The binder covers a helical face of rubrerythrin from Thermotogaceae, where leucine, isoleucine, valine and tyrosine side chains lie among charged and polar ones. It is a 91-residue minibinder that meets this surface with three helices and a loop. All structures and outcomes here are model predictions, and none has been checked by experiment.

Target sequence: MMSLSDLLSIALQIESTGYGFYTNLASMQTNEKLKNFFAKLADQEREHQKIFKELIGKVEQKIGGLSSWIEEETVGYLKSLAEVSIFPSLEKMKQNLSMQEALDLAINVEKDSIIFYSELIPYAADEVETIKKIINEEKRHLLDLLSTNL

Starting binder: QSLEERRLRILLLFLFASLLRAADGDDDEALELAEELSLEAFEQVLRNFNEEDDDDDDDDDEVDDDEIMRALRERYKRKREERREEADDSQ

In silico complex, binder last:
Amino acid sequence: MMSLSDLLSIALQIESTGYGFYTNLASMQTNEKLKNFFAKLADQEREHQKIFKELIGKVEQKIGGLSSWIEEETVGYLKSLAEVSIFPSLEKMKQNLSMQEALDLAINVEKDSIIFYSELIPYAADEVETIKKIINEEKRHLLDLLSTNL
Amino acid sequence: QSLEERRLRILLLFLFASLLRAADGDDDEALELAEELSLEAFEQVLRNFNEEDDDDDDDDDEVDDDEIMRALRERYKRKREERREEADDSQ
């Protein structure tokens, strides 16, 4: 049975892997506009890492009204999303990829993160606005990635 | 249509798409169906998220969900065309 802390740990893993992924993509660019674009994405992933670490701490200390209990259907759904799509994608992010493969993977991970984080909202209590801000930033990432011509 | 009914619909669509992907690694028709179901589930997630937001402020940083969905569908269409071209070249 997965707890809210377990789900937040998955979110942290998404952001941590994404940070390394976008940092590497930035280092590969000779075009300064693309380098700065990926560097900005990496910076935002690092900020999200900090936020999810803080939320995990709050759940463990029962601060902010955060629930440790989650509905069985939500757990099953998020576990399926993580096992089928998120975890395989995070593993691929650690491999050597062509720029097109990297872009496709990034788009998929941003989409999955929006789905995943949106399901945390009912359990976020006082932290709803914090999670909504992250979701909106991930939507910006997704649209910007979709608009990138490589 | 209640929030719980919409969440159930999204869960069912995602589970069905996941089953199609798990059952078939090489069937292009099943892959395309799974992609379409995944897009439909994601669109519903975006729709549900907006309905819970009752803030009337226009934020210049707000992302247009319709533009996201249009761009995703166009990209999946291009990927399907690329897969068909690669299959033809390998013969």

At the outset, binder helix 1 lies against target Y77, L81 and V84. Helix 2 crosses the target from K111 and I115 toward I135, and helix 3 runs along target K139, L142, L143 and L146 to reach D104. Each round edits the binder and is compared with the incumbent, the best design so far.

Round 1. What does F42L/R75Y do to the starting design?

Result: The pair is predicted to be neutral, so the starting design stays. In helix 2, the smaller leucine keeps target I114 and I115 but no longer reaches K111 or L142. In helix 3, tyrosine trades arginine's salt bridge with target D104 for a hydrogen bond, retaining I107 and L146 but losing L103. The remaining nonpolar contacts may suffice.

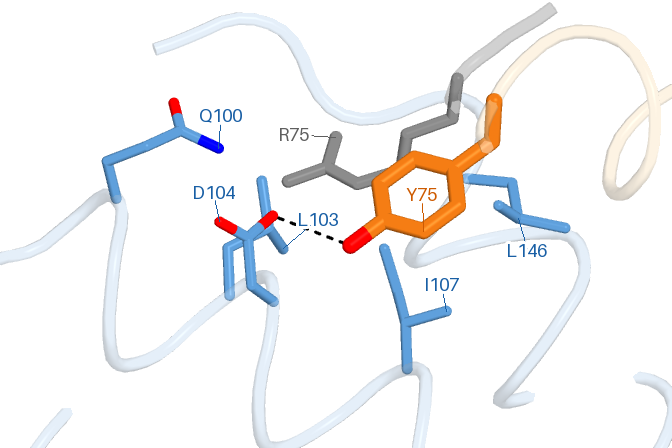
R75Y near target L103, D104, I107 and L146, with the old side chain gray, the new one orange and target residues blue. These views use one predicted model apiece and draw its polar contacts as dashes; only those that persist from model to model count as bonds in the text.

Round 2. How does the design respond to F42E/K79N?

Result: These edits are predicted to weaken binding and are dropped. Glutamate at 42 touches only target K111, leaving I114, I115 and L142, while asparagine at 79 in helix 3 only grazes target D104. A negative charge beside a nonpolar patch could be costly, as could removing a positive charge near an aspartate.

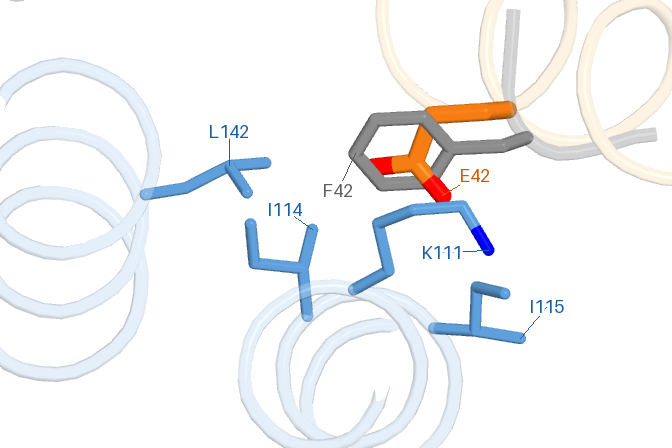
F42E beside target K111, I114, I115 and L142.

Round 3. What follows from F49D/A71Y?

Result: No change in binding is predicted, and the incumbent stands. Aspartate at 49 in helix 2 gives up the ring's contacts with target K132 and I135 and hydrogen bonds to S118. Tyrosine at 71 in helix 3 extends alanine's contact with target L146 to L143 and S147. A loss and a gain may be cancelling.

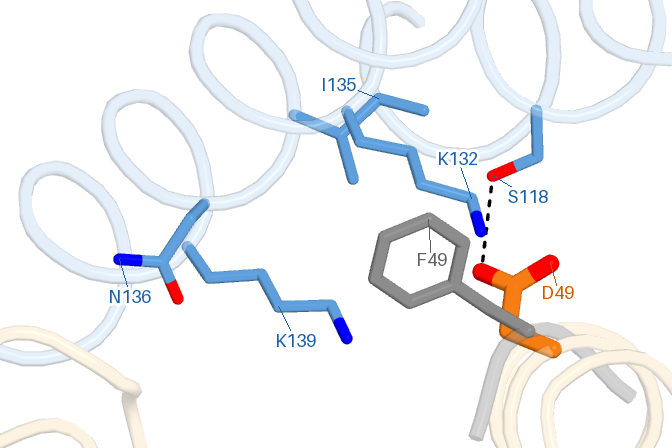
F49D with target S118, K132 and I135.

Round 4. How does L46E/L72F compare with the incumbent?

Result: The combination is predicted to be deleterious and is discarded. Position 46 in helix 2 loses its hold on target K139, despite glutamate's complementary charge. Phenylalanine at 72 in helix 3 adds target I107 and L142 to L146, but the binder shifts, breaking contacts with target V84, K111 and K132. The ring may fit only at the expense of the other helices.

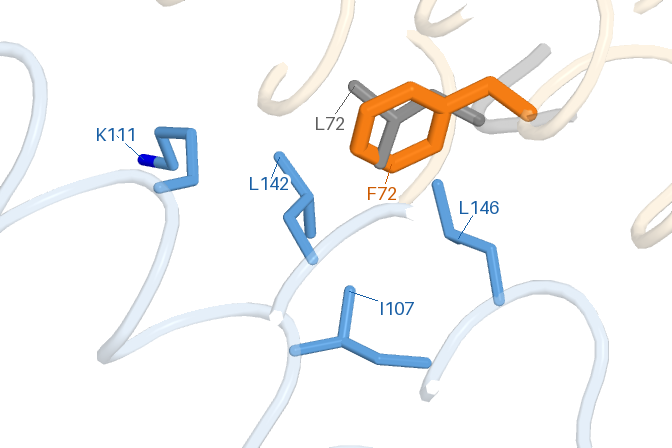
L72F among target I107, K111, L142 and L146.

Round 5. What is the effect of L46F/K79R?

Result: The predicted effect is neutral, and neither edit is kept. Phenylalanine at 46 only brushes target K139, where leucine sat firmly. Arginine at 79 turns lysine's contact with target D104 into a salt bridge and also reaches Q100. The binder shifts, with helix 1 gaining target E73 but losing V84, so the changes may even out.

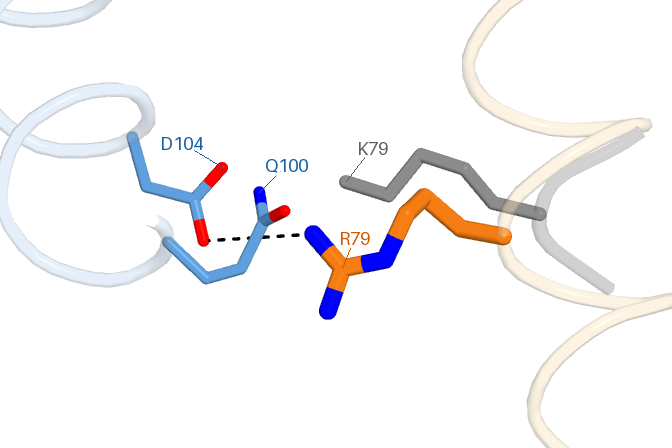
K79R near target Q100 and D104, with the old binder laid onto the new pose.

Round 6. What happens with F14L/I68L?

Result: This pair is predicted to strengthen binding and becomes the incumbent. In helix 1, phenylalanine at 14 rested on target Y77 and L81, whereas leucine makes only glancing contact with L81, V84 and I115. Its neighbours engage more: binder R7 meets target Y77, L11 meets S80, and L15 replaces S18 against V84. In helix 3, leucine at 68 touches the same target residues as isoleucine did, K139, L142 and L143. Helix 1 may settle better without the ring, or leucine's branching may fit better at 68; the two cannot be separated.

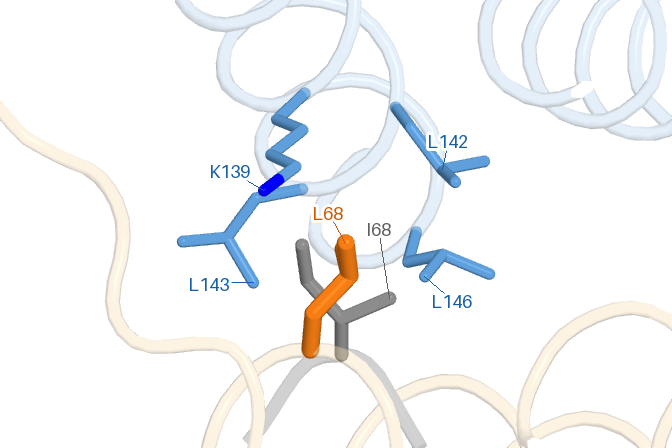
I68L against target K139, L142 and L143.

Round 7. How does the new incumbent take S2T/R75Y?

Result: Binding is predicted to be unchanged, so the edits are left behind. Position 2, in the binder's opening loop, makes no lasting target contact with either side chain. Tyrosine at 75 again hydrogen bonds to target D104 and lies against I107 and L146, suggesting that the salt bridge is replaceable.

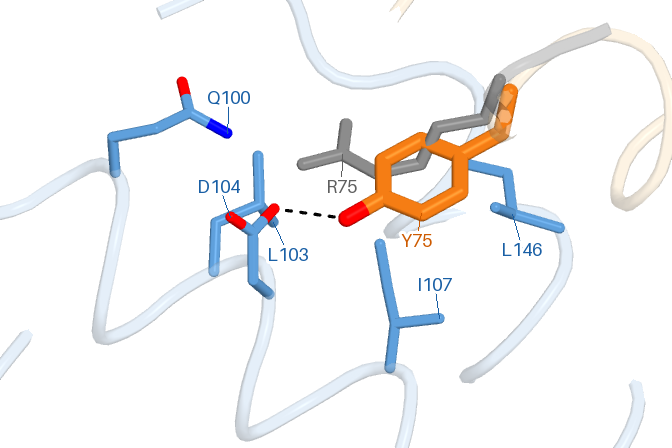
R75Y beside target L103, D104, I107 and L146.

Round 8. What comes of R7Q/D53Y?

Result: The edits are predicted to be beneficial, and both are carried forward. Glutamine at 7 in helix 1 keeps target Y77 but gives up arginine's hydrogen bond to T74 and salt bridge with E119. At 53 in helix 2, where aspartate had no stable partner, tyrosine lies against target I121, and a backbone hydrogen bond forms with K132. Binder L11 and L14 also gain target L81 and I115, respectively. The added nonpolar contact plausibly outweighs the lost polar bonds, though neither edit is tested alone.

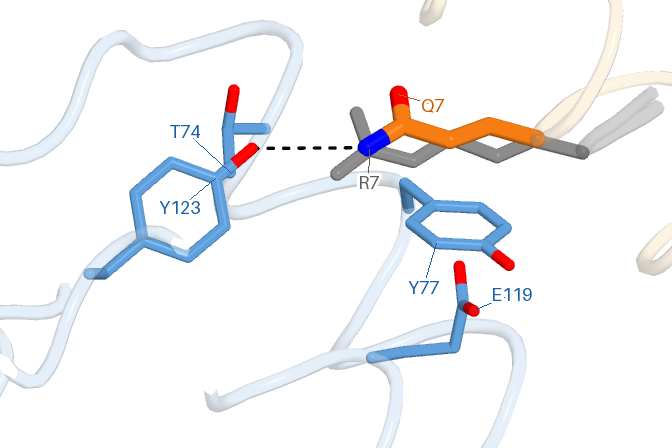
R7Q near target T74, Y77 and E119.

Round 9. Where does F49Y/E62D leave the design?

Result: It is predicted to bind about as well as the incumbent, which stays. Tyrosine at 49 keeps target K132 and I135 but loses S118 and I121, which phenylalanine reaches in the incumbent. Loop position 62 only skims target N136 with either acid. Both edits are conservative, and neither adds a partner.

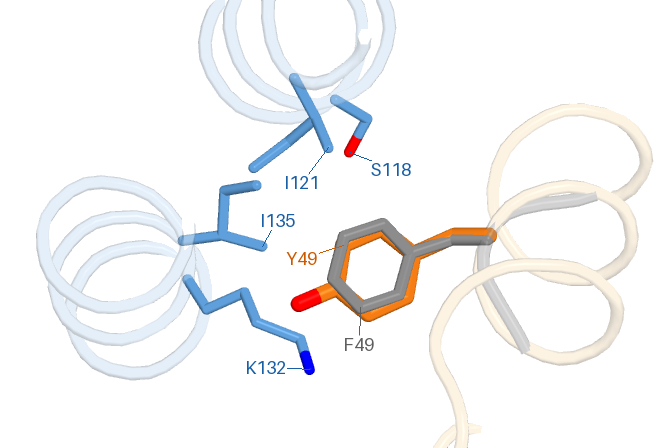
F49Y among target S118, I121, K132 and I135.

Round 10. What does I10V/D24Q do?

Result: Weaker binding is predicted, and the pair is rejected. Isoleucine at 10 in helix 1 lightly touches target Y77, L81, I115 and E119, while the shorter valine grazes only Y77. Loop position 24 has no lasting target contact before or after. Isoleucine may fill useful space, but such faint contacts do not fully explain the outcome.

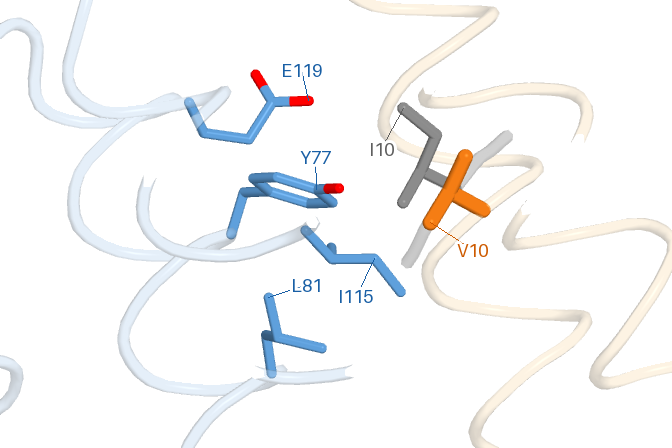
I10V with target Y77, L81, I115 and E119.

Round 11. How does L68F/R75S fare?

Result: It is predicted to weaken binding greatly, so the incumbent remains. Phenylalanine at 68 keeps target K139 and L143 but loses L142. Serine at 75 retains only target L146, giving up L103, I107 and the D104 salt bridge. Binder E67 and A71 also lose target L143 and L146, respectively, which suggests that helix 3 no longer sits snugly.

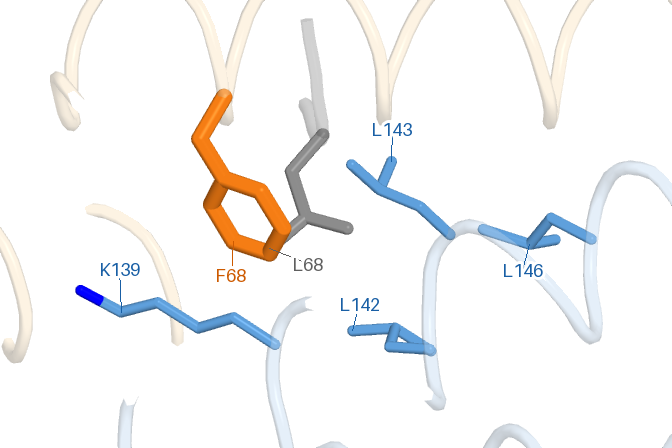
L68F beside target K139, L142, L143 and L146.

Round 12. What about L15Y/R75L?

Result: This pair is predicted to be deleterious and is not kept. Tyrosine at 15 leaves target V84 and only brushes S85, K111 and D112, while binder L11 and L14 lose target L81 and I115. Leucine at 75 keeps target I107 and L146 but loses L103 and cannot bond to D104. The bulky ring may unsettle helix 1, though either edit could contribute.

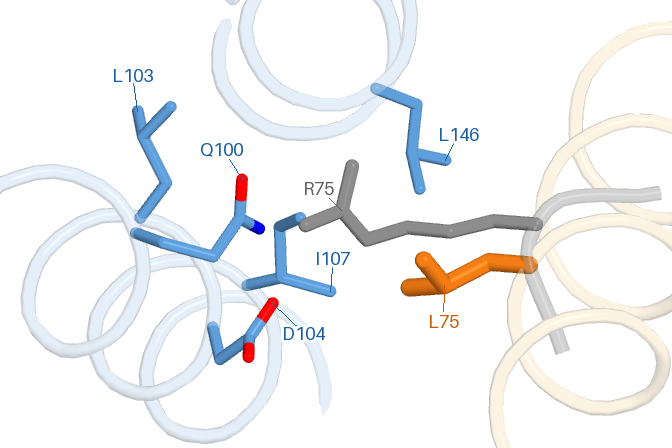
R75L near target L103, D104, I107 and L146.

Round 13. What is the outcome of L15V/E62L?

Result: The prediction is neutral, leaving the incumbent in place. Valine at 15 loosens the contact with target V84, while leucine at 62 sits more firmly against target N136 than glutamate did. These modest changes may offset each other, or both may matter little.

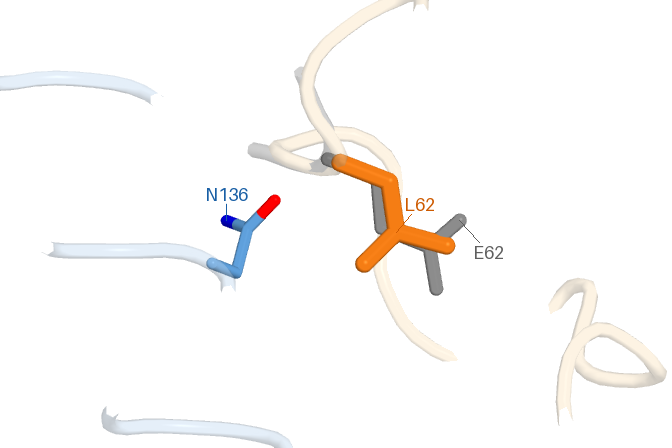
E62L next to target N136.

Round 14. How does the incumbent respond to F42W/D55W?

Result: The two tryptophans are predicted to weaken binding and are dropped. At 42, the larger ring meets the same target residues as phenylalanine: K111, I114, I115 and L142. At loop position 55, tryptophan presses against target K132, which aspartate only grazed, and the backbone hydrogen bond between binder Y53 and K132 disappears. Crowding at either site is a possible cause.

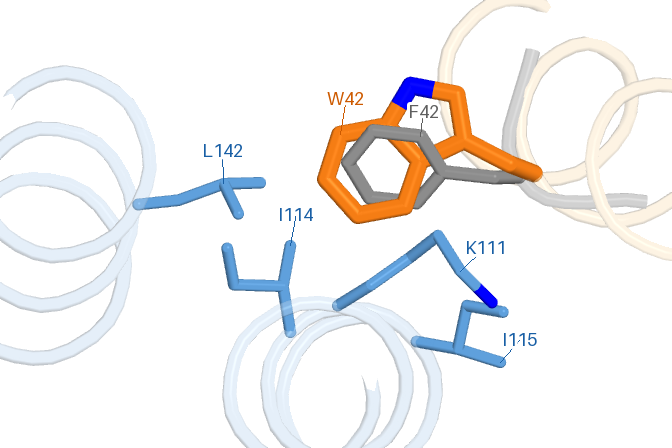
F42W against target K111, I114, I115 and L142.

Round 15. What happens with L72M/R75D?

Result: Predicted binding holds level, and the incumbent is retained. Methionine at 72 keeps target L142 and L146 and adds I107 and K111. Aspartate at 75 keeps only target L146, losing L103, I107 and the D104 salt bridge. Flexible methionine may make up for that loss, but the arginine is evidently not indispensable.

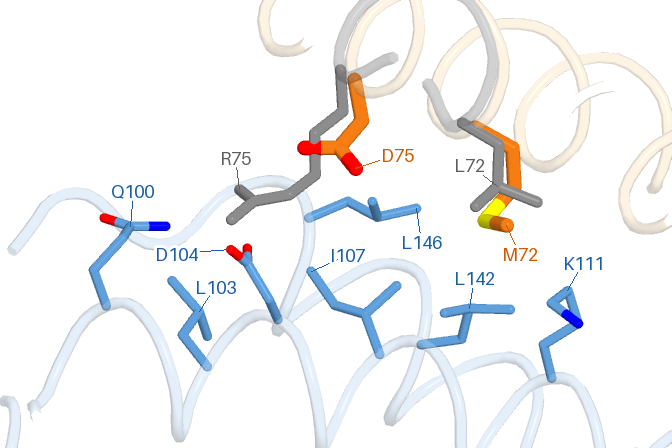
L72M/R75D among target D104, I107, K111, L142 and L146.

Round 16. What does I10F/L68F bring?

Result: The pair is predicted to be strongly deleterious and is discarded. Phenylalanine at 10 rests on target Y77, and phenylalanine at 68 adds target L146 to K139, L142 and L143. However, the binder shifts: its Q7 and L11 lose target Y77, L11 also loses S80, and other helix 1 residues take up contacts instead. Both designs with L68F suffer large predicted losses, suggesting that a ring fits poorly there, though it always comes with another edit.

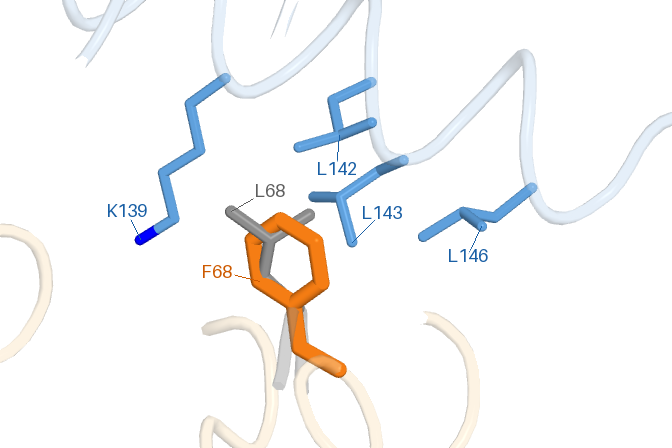
L68F with target K139, L142, L143 and L146.

Round 17. What is the effect of F42T/E67L?

Result: The edits are predicted to be neutral, and the incumbent stays. Threonine at 42 touches only target K111, giving up I114, I115 and L142. Leucine at 67 in helix 3 lies against target L143, as glutamate did. Leucine may suit that nonpolar neighbour better, but the contacts do not explain why losing the ring costs so little.

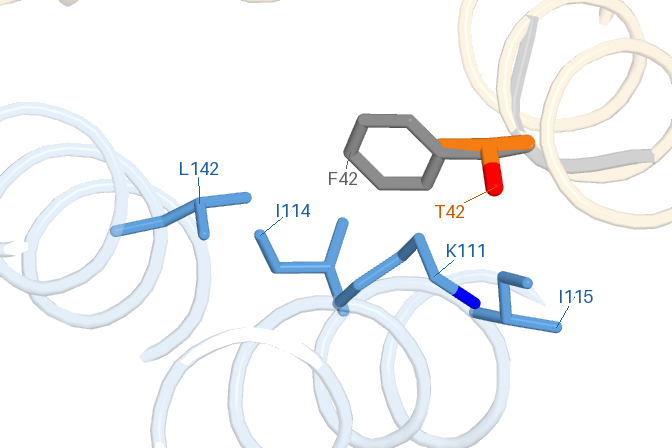
F42T near target K111, I114, I115 and L142.

The best design overall comes from round 8 and carries R7Q/F14L/D53Y/I68L. It is predicted to bind far more strongly than the starting design, and its interface is modelled with confidence.

Final binder: QSLEERQLRILLLLLFASLLRAADGDDDEALELAEELSLEAFEQVLRNFNEEYDDDDDDDDEVDDDELMRALRERYKRKREERREEADDSQ

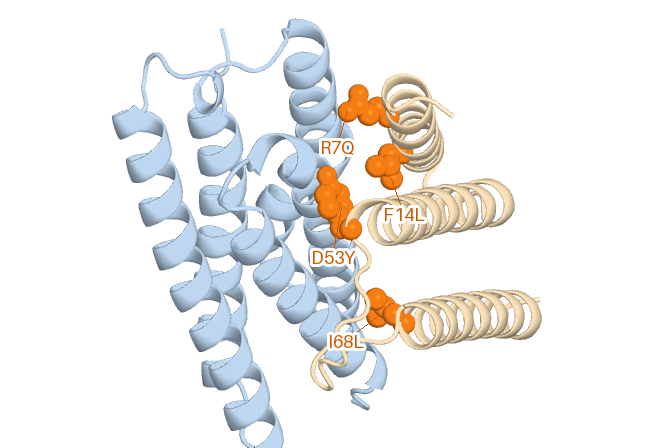
The whole final complex, with the target pale blue, the binder pale orange and side chains that differ from the start as orange spheres.

For this target, the predictions favor nonpolar contact spread across all three binder helices, with the caveat that every edit was judged in a pair. In helix 1, they favor leucines at 11, 14 and 15 against target Y77, L81, I115 and V84, with isoleucine at 10 and glutamine at 7. In helix 2, phenylalanine at 42 covers target I114, I115 and L142, although leucine and threonine appear tolerated. Phenylalanine at 49 and tyrosine at 53 extend the contact to target I121, K132 and I135.

In helix 3, the predictions favor an aliphatic side chain at 68, preferably leucine, against target K139, L142 and L143, and leucine or methionine at 72 against target L142 and L146. Binder D65 pairs with target K139, and binder R75 and K79 with target D104, though position 75 accepts other chemistry. The main thing to avoid appears to be extra bulk where the helices already sit close, above all phenylalanine at 68. Rings at 10, 15 and 72, tryptophan at 42 or 55, and glutamate at 42 or 46 also occur only in designs predicted to bind more weakly.